Interviewer: The target is a heavy metal transporter from Burkholderiales: MIKLSIPDMSCGHCAGVITKTIKELDHDAVIAFDMPARTALLNTTAAQERVVASLADAGYPATVAR

The starting antibody Fv, numbered sequentially along each chain, is: VH: EVQLVESGGGLVQPGGSLRLSCAASGLTFSRYDMSWVRQAPGKGLEWVSVFSALDNTVNADSVKGRFTISRDNSKNTLYLQMNSLRAEDTAVYYCARIKGRGLFDVWGQGTTVTVSS VL: DIQMTQSPSSLSASVGDRVTITCRASQSIGDHLNWYQQKPGKAPKLLIYAASTLQSGVPSRFSGSGSGTDFTLTISSLQPEDFAIYYCQELNLEKLRATFGPGTKVDIK

This is the structural model for those sequences.
Amino acid sequence: MIKLSIPDMSCGHCAGVITKTIKELDHDAVIAFDMPARTALLNTTAAQERVVASLADAGYPATVAR
Amino acid sequence: EVQLVESGGGLVQPGGSLRLSCAASGLTFSRYDMSWVRQAPGKGLEWVSVFSALDNTVNADSVKGRFTISRDNSKNTLYLQMNSLRAEDTAVYYCARIKGRGLFDVWGQGTTVTVSS
Amino acid sequence: DIQMTQSPSSLSASVGDRVTITCRASQSIGDHLNWYQQKPGKAPKLLIYAASTLQSGVPSRFSGSGSGTDFTLTISSLQPEDFAIYYCQELNLEKLRATFGPGTKVDIK
Repeated sequence: MIKLSIPDMSCGHCAGVITKTIKELDHDAVIAFDMPARTALLNTTAAQERVVASLADAGYPATVAR
Repeated sequence: EVQLVESGGGLVQPGGSLRLSCAASGLTFSRYDMSWVRQAPGKGLEWVSVFSALDNTVNADSVKGRFTISRDNSKNTLYLQMNSLRAEDTAVYYCARIKGRGLFDVWGQGTTVTVSS
Repeated sequence: DIQMTQSPSSLSASVGDRVTITCRASQSIGDHLNWYQQKPGKAPKLLIYAASTLQSGVPSRFSGSGSGTDFTLTISSLQPEDFAIYYCQELNLEKLRATFGPGTKVDIK
């Protein structure tokens, strides 16, 4: 379980693109968004570094939160 | 290396039709919002249409009902079907990638459409 | 719908001058404002996004500032290759509709 901070995630379209980006790495990933907090809880088999890099490439830089 | 290459422009009479193509290399279209933007001679940039990464489409009011944006992911190609063309549709048409929070970060070279009798 | 204006519509300047261009949105867009450079016969090139973040490969003499409705692009020391038209742009991500400003032409004096 990884918590991501995604400051640029401002709306449902953003969340949709983030979901698609992560699902391309791991189709079985489970994602829960907290839109007011601009965070996502992620359960995935994909490497954390690959997730962060792919989100940055999509235009949604993310940092790992605790 | 990301490249976008437009084609299909030309001279057409009012009321006619053209189909523009935008071929991509170095990117997978289905991941990104893609757009057509046009520029009339001596004028500024005007947004025309978006095909979103989530398969939604939106057209500018000036072209609504006349233009249709579409995408073929297997050919990595974006299209703009332009019907009922008018003189004011005369422009260079650019294909562009939209990334993140709405920045047009990659542009093609443009293809010219001239609508004239 | 958001209307965008730019000021001035054109200016003439010498190499080495400090140039300031403004963009105004008809309603608040936060920091969701981008700047583009376009040279004659070329496609636009992204310079700045999120109001103030330089795109990779853009010289540090370019800077952006502002939030809400008022935004500024500054070129600290104009170079010969900077003579172009500059556009601001926003995109409404919920509606997927974009608006470009009318452009500001920067000419050599």

Designer: Every structure and outcome here is computed, not measured.

Interviewer: Is binding lost with heavy L54→Y?

Designer: Yes, predicted binding declines sharply. The leucine, in CDR-H2, rests against target helix residues H13 and G16. With tyrosine there is no reliable pose, so I can only infer that its ring and hydroxyl fit poorly there.

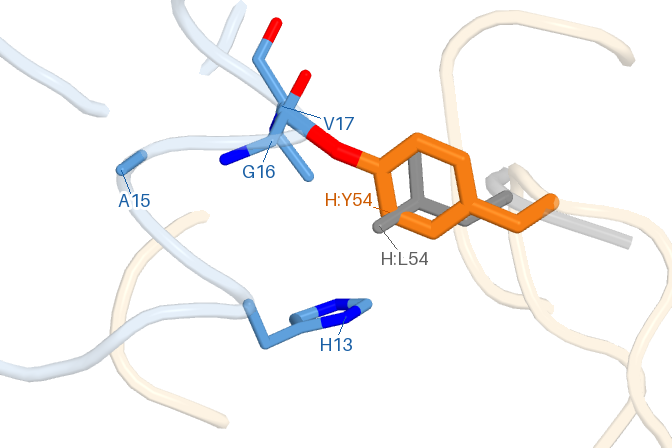
Heavy L54→Y, with the old side chain gray, the new one orange, and target H13, A15, G16 and V17 blue. Dashes in these pictures mark polar contacts in a single prediction; the text goes by what most predictions agree on, which may be fewer bonds.

Interviewer: Is heavy L54→F worth synthesizing for tighter binding?

Designer: No, it is predicted to bind worse. Phenylalanine keeps leucine's contacts and adds target V17 and K20, while light L93 replaces light L96 against target H13. The ring may disturb the packing around that histidine. The starting design remains the baseline.

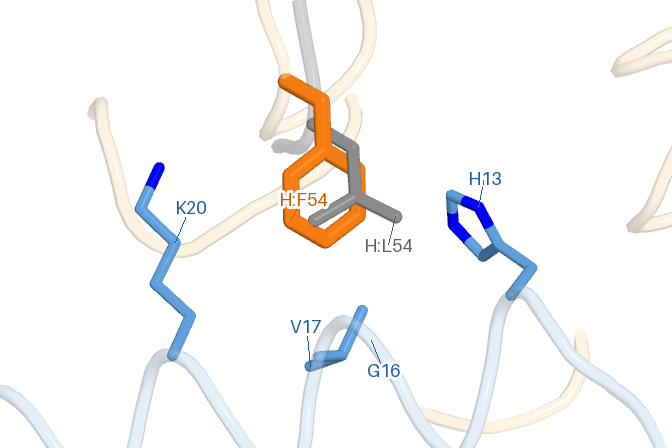
Heavy L54→F beside target H13, G16, V17 and K20.

Interviewer: Consider heavy R101→F. Does it raise, lower or preserve binding?

Designer: It lowers predicted binding. This CDR-H3 arginine forms a salt bridge with target D8. Phenylalanine lies against target D8, S10 and R38 and makes a backbone hydrogen bond to S10, but cannot pair charges. Packing also disappears between heavy K99 and target A58, and between light E94 and target C11.

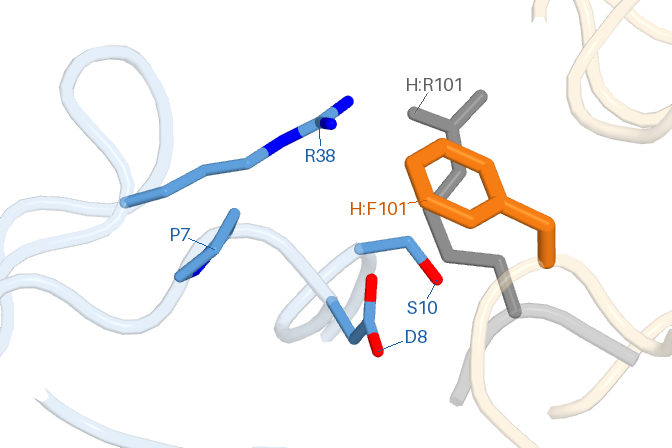
Heavy R101→F near target P7, D8, S10 and R38, with the old binder laid onto the new pose.

Interviewer: Rank heavy G100→Y + light L93→I against the baseline. Which binds more strongly?

Designer: The baseline, by a wide predicted margin. Heavy G100 hydrogen-bonds through its backbone to target A58 and Y60, while light L93, in CDR-L3, only grazes the target. The candidate has no dependable pose. Crowding at the glycine is plausible, but this pair cannot separate the two mutations.

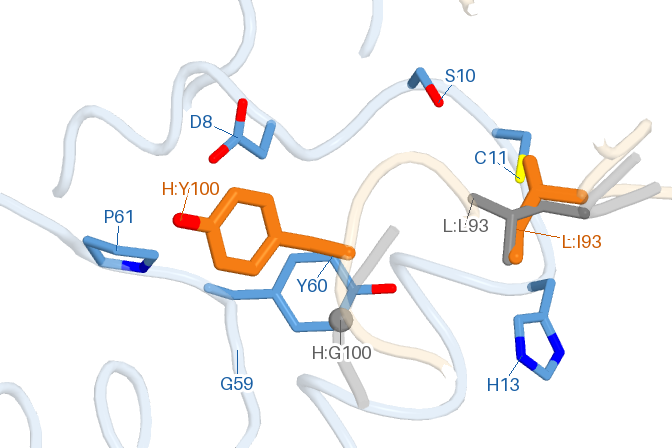
Heavy G100→Y + light L93→I near target S10, C11, H13, G59 and Y60.

Interviewer: Would heavy Y32→W + light L96→R bind better or worse than the baseline?

Designer: Worse, by prediction. In CDR-H1, tyrosine hydrogen-bonds to target D57; tryptophan bonds to that residue's backbone and covers target D57 through G59. The light-chain arginine, like leucine, meets target H13. Contacts appear elsewhere, but heavy K99 loses packing with target A58 and G59, and heavy G100 loses its bond to target Y60. Those losses may outweigh the gains, though neither mutation can be singled out.

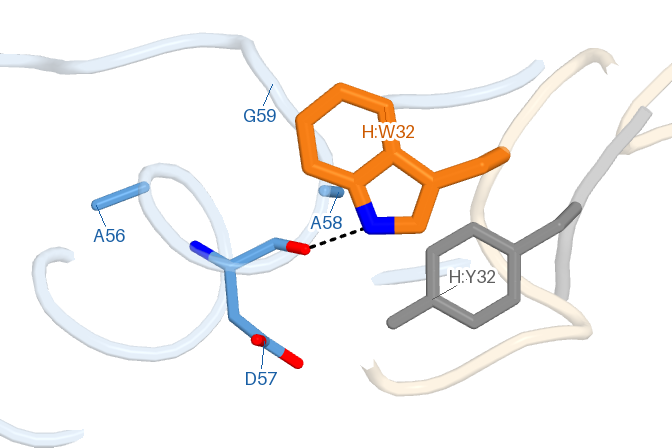
Heavy Y32→W beside target A56, D57, A58 and G59.

Interviewer: Is binding lost with light L91→M + light L93→I?

Designer: No, a gain is predicted, and this becomes the baseline. Light position 91 has no consistent target contact before or after. At light 93, leucine's glancing touch becomes isoleucine's packing against target H13, while heavy K99 loses its contact with target G59. Branching nearer the backbone may suit the histidine, but the credit belongs to the pair.

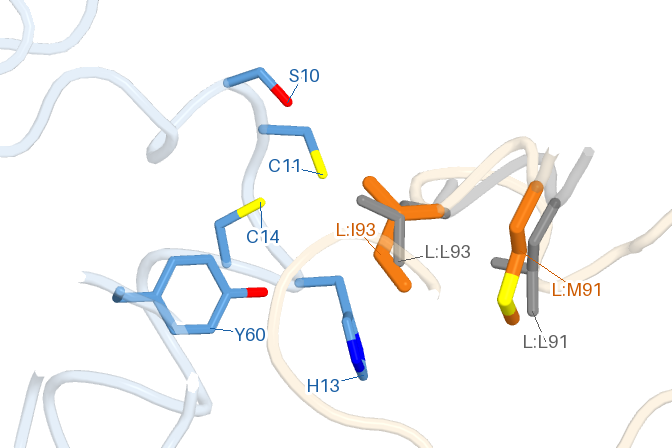
Light L91→M + light L93→I with target S10, C11, H13, C14 and Y60.

Interviewer: Is heavy G100→R worth making for tighter binding?

Designer: No, it is expected to bind far worse. No convincing pose emerges. Glycine probably lets the backbone approach target A58 and Y60 in a way that a long side chain prevents.

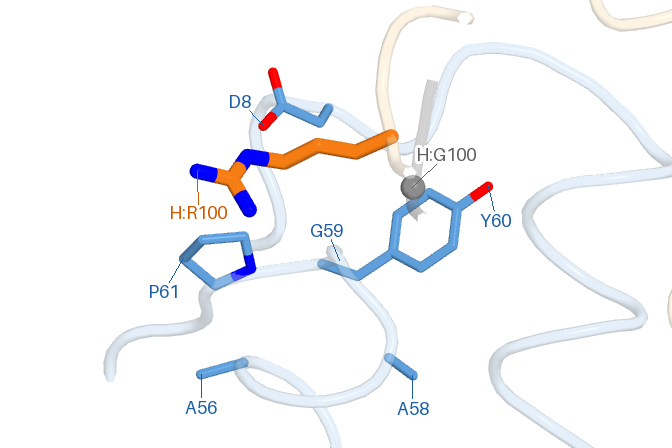
Heavy G100→R near target D8, A58, G59 and Y60.

Interviewer: Take light L96→N. Does binding rise, fall or hold?

Designer: It falls in the prediction. The CDR-L3 leucine sits against target H13, whereas asparagine merely brushes it. Heavy K99 regains target G59, but that apparently cannot replace a nonpolar surface against the histidine ring.

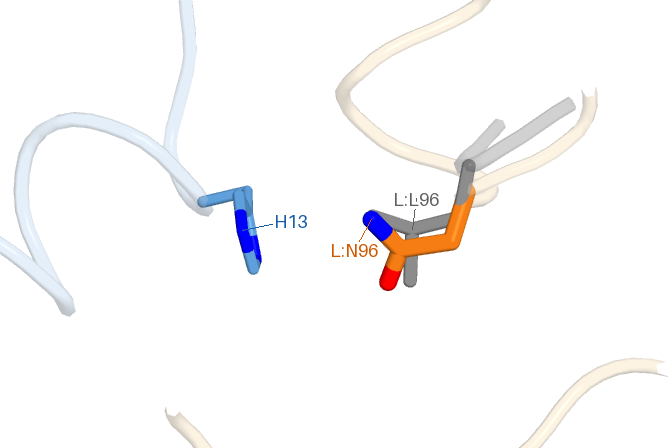
Light L96→N beside target H13.

Interviewer: Which binds more strongly, heavy S52→D or the baseline?

Designer: The baseline is predicted to be stronger. This CDR-H2 serine hardly reaches target H13, while aspartate packs against it, so the contacts don't explain the decline. Partly burying a charge might be the cost.

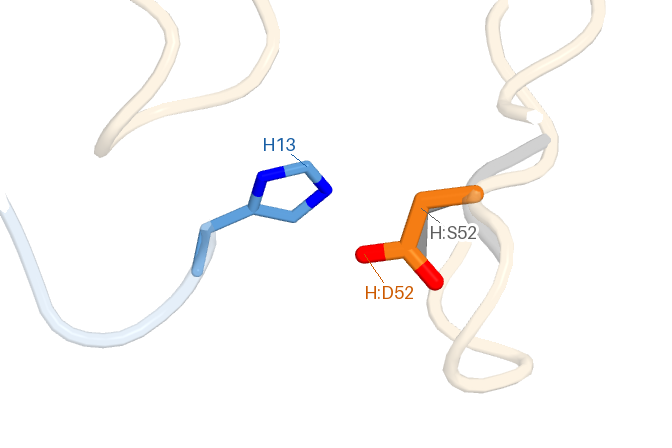
Heavy S52→D beside target H13.

Interviewer: Would heavy D33→L bind better or worse?

Designer: Far worse, as modelled, with no trustworthy pose. The CDR-H1 aspartate hydrogen-bonds to target H13. Leucine's side chain is similar in size but cannot make that bond, which suggests the polar contact is an anchor.

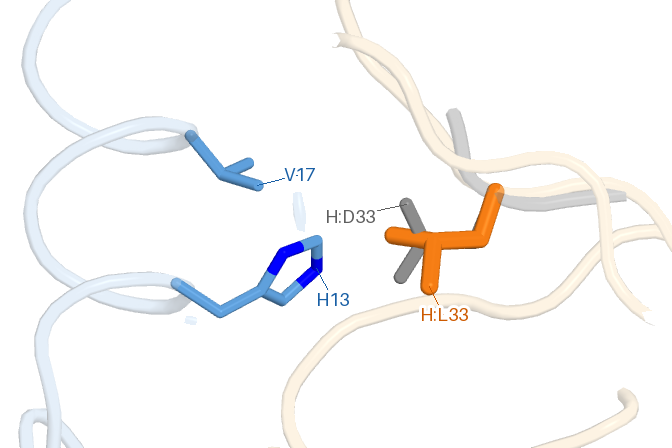
Heavy D33→L near target H13 and V17, with the candidate laid onto the earlier design's pose.

Interviewer: Does heavy R101→S cost any binding?

Designer: Yes, computed binding declines. In this baseline, arginine lies against target D8 and hydrogen-bonds to target S10, though close to the like charge of target R38. Serine removes that repulsion but holds no lasting contact, probably because it is too short.

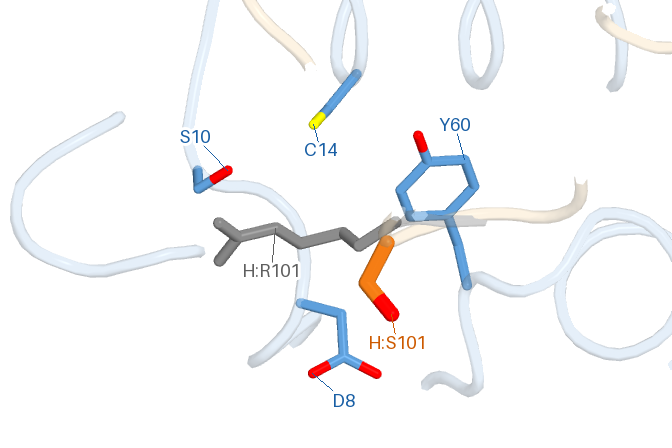
Heavy R101→S near target D8, S10, C14 and Y60.

Interviewer: If I want tighter binding, should I synthesize heavy G100→K?

Designer: No, predicted binding is much weaker, and the pose is uncertain. Tyrosine, arginine and lysine all appear here in poorly faring candidates. The backbone bonds to target A58 and Y60 seem to depend on glycine's small size or flexibility.

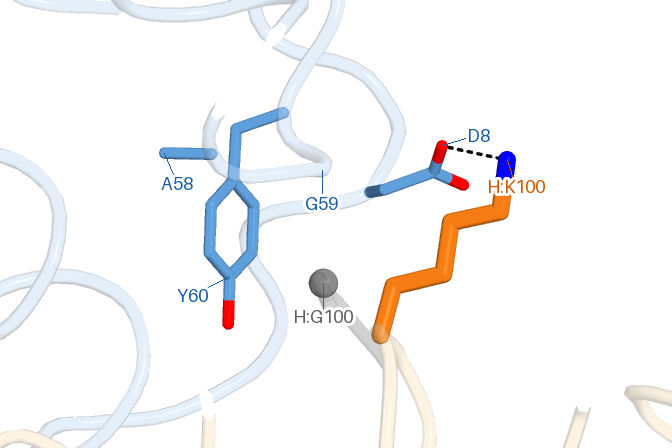
Heavy G100→K near target D8, A58, G59 and Y60.

Interviewer: Consider heavy L54→V + light L96→H. Is binding raised, lowered or preserved?

Designer: Greatly lowered, according to the prediction. The shorter valine keeps target G16 but loses target H13, while the light-chain histidine still meets H13, with a more polar surface than leucine's. Poorer nonpolar cover there could be responsible, but neither mutation is tested alone.

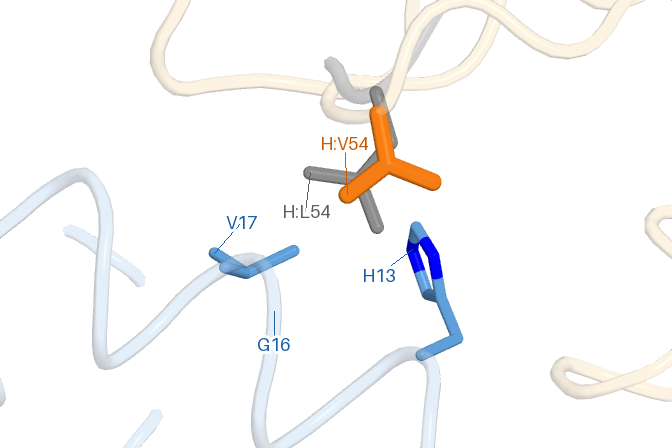
Heavy L54→V beside target H13, G16 and V17.

Interviewer: How does heavy F29→I rank against the baseline?

Designer: The candidate is predicted to be stronger, and becomes the baseline. Neither residue at this CDR-H1 position steadily touches the target. However, heavy L54 gains target V17, heavy K99 regains target G59, and framework residue heavy R71 is no longer near the like charge of target K20. The smaller side chain may let the loops settle differently.

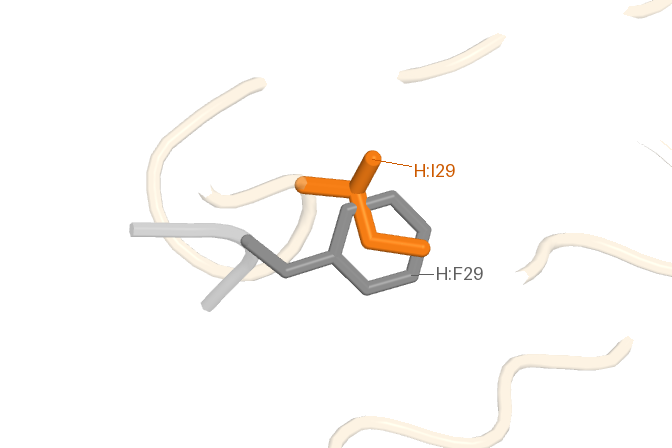
Heavy F29→I, with no target residue close enough to draw.

Interviewer: Would light H32→D bind better or worse than that baseline?

Designer: Better, by prediction, so it is kept. This CDR-L1 position makes no stable target contact either way, and heavy R71 is again near target K20. The contacts don't account for the gain.

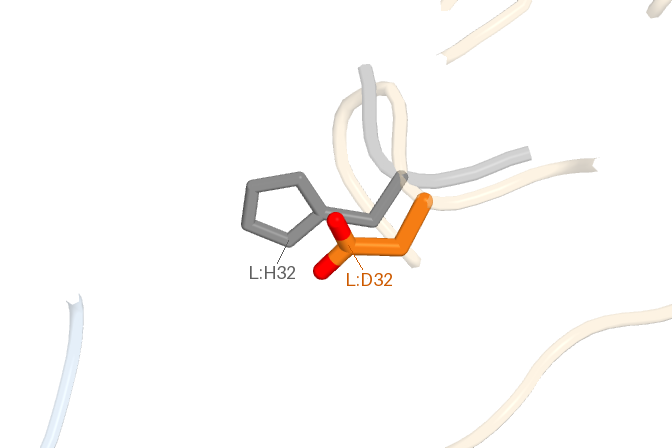
Light H32→D, with no target residue near enough to show.

Interviewer: Which design is best overall?

Designer: The one carrying heavy F29→I + light H32→D + light L91→M + light L93→I. It is predicted to bind far better than the start, with a confidently modelled interface: VH: EVQLVESGGGLVQPGGSLRLSCAASGLTISRYDMSWVRQAPGKGLEWVSVFSALDNTVNADSVKGRFTISRDNSKNTLYLQMNSLRAEDTAVYYCARIKGRGLFDVWGQGTTVTVSS VL: DIQMTQSPSSLSASVGDRVTITCRASQSIGDDLNWYQQKPGKAPKLLIYAASTLQSGVPSRFSGSGSGTDFTLTISSLQPEDFAIYYCQEMNIEKLRATFGPGTKVDIK

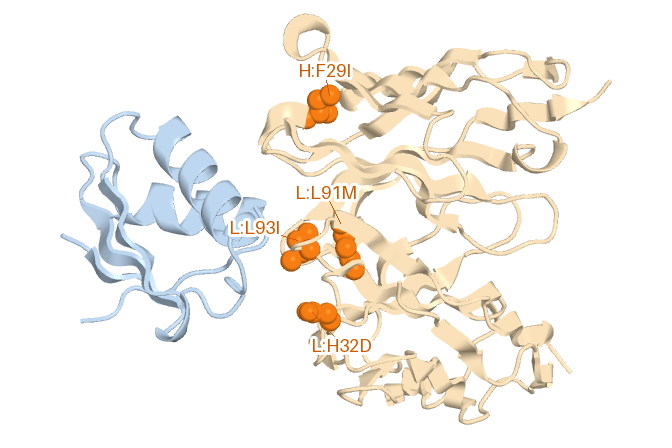
The whole final complex, target pale blue and binder pale orange, with side chains that differ from the start as orange spheres.

Interviewer: What does this target want from a binder?

Designer: The predictions favor surrounding target H13 with a hydrogen-bonding aspartate at heavy 33 and aliphatic side chains: leucines at heavy 54 and light 96, and isoleucine at light 93, accompanied by light M91. They favor glycine at heavy 100, against target A58 and Y60. At heavy 101, arginine beats phenylalanine and serine, although its partners shift and it ends up against target C14.

Other contacts persist without being tested individually. Heavy R31 and K99 form salt bridges with target E24 and D57 respectively, heavy Y32 also bonds to D57, the backbones of heavy S30 and A53 hold target K20, and light E94 meets target C11.

The predictions argue against aromatics at heavy 54, large residues at heavy 100, leucine at heavy 33, aspartate at heavy 52 and polar replacements at light 96. Extra contacts alone promise little, while positions that don't touch the target, such as heavy 29 and light 32, can improve predicted binding.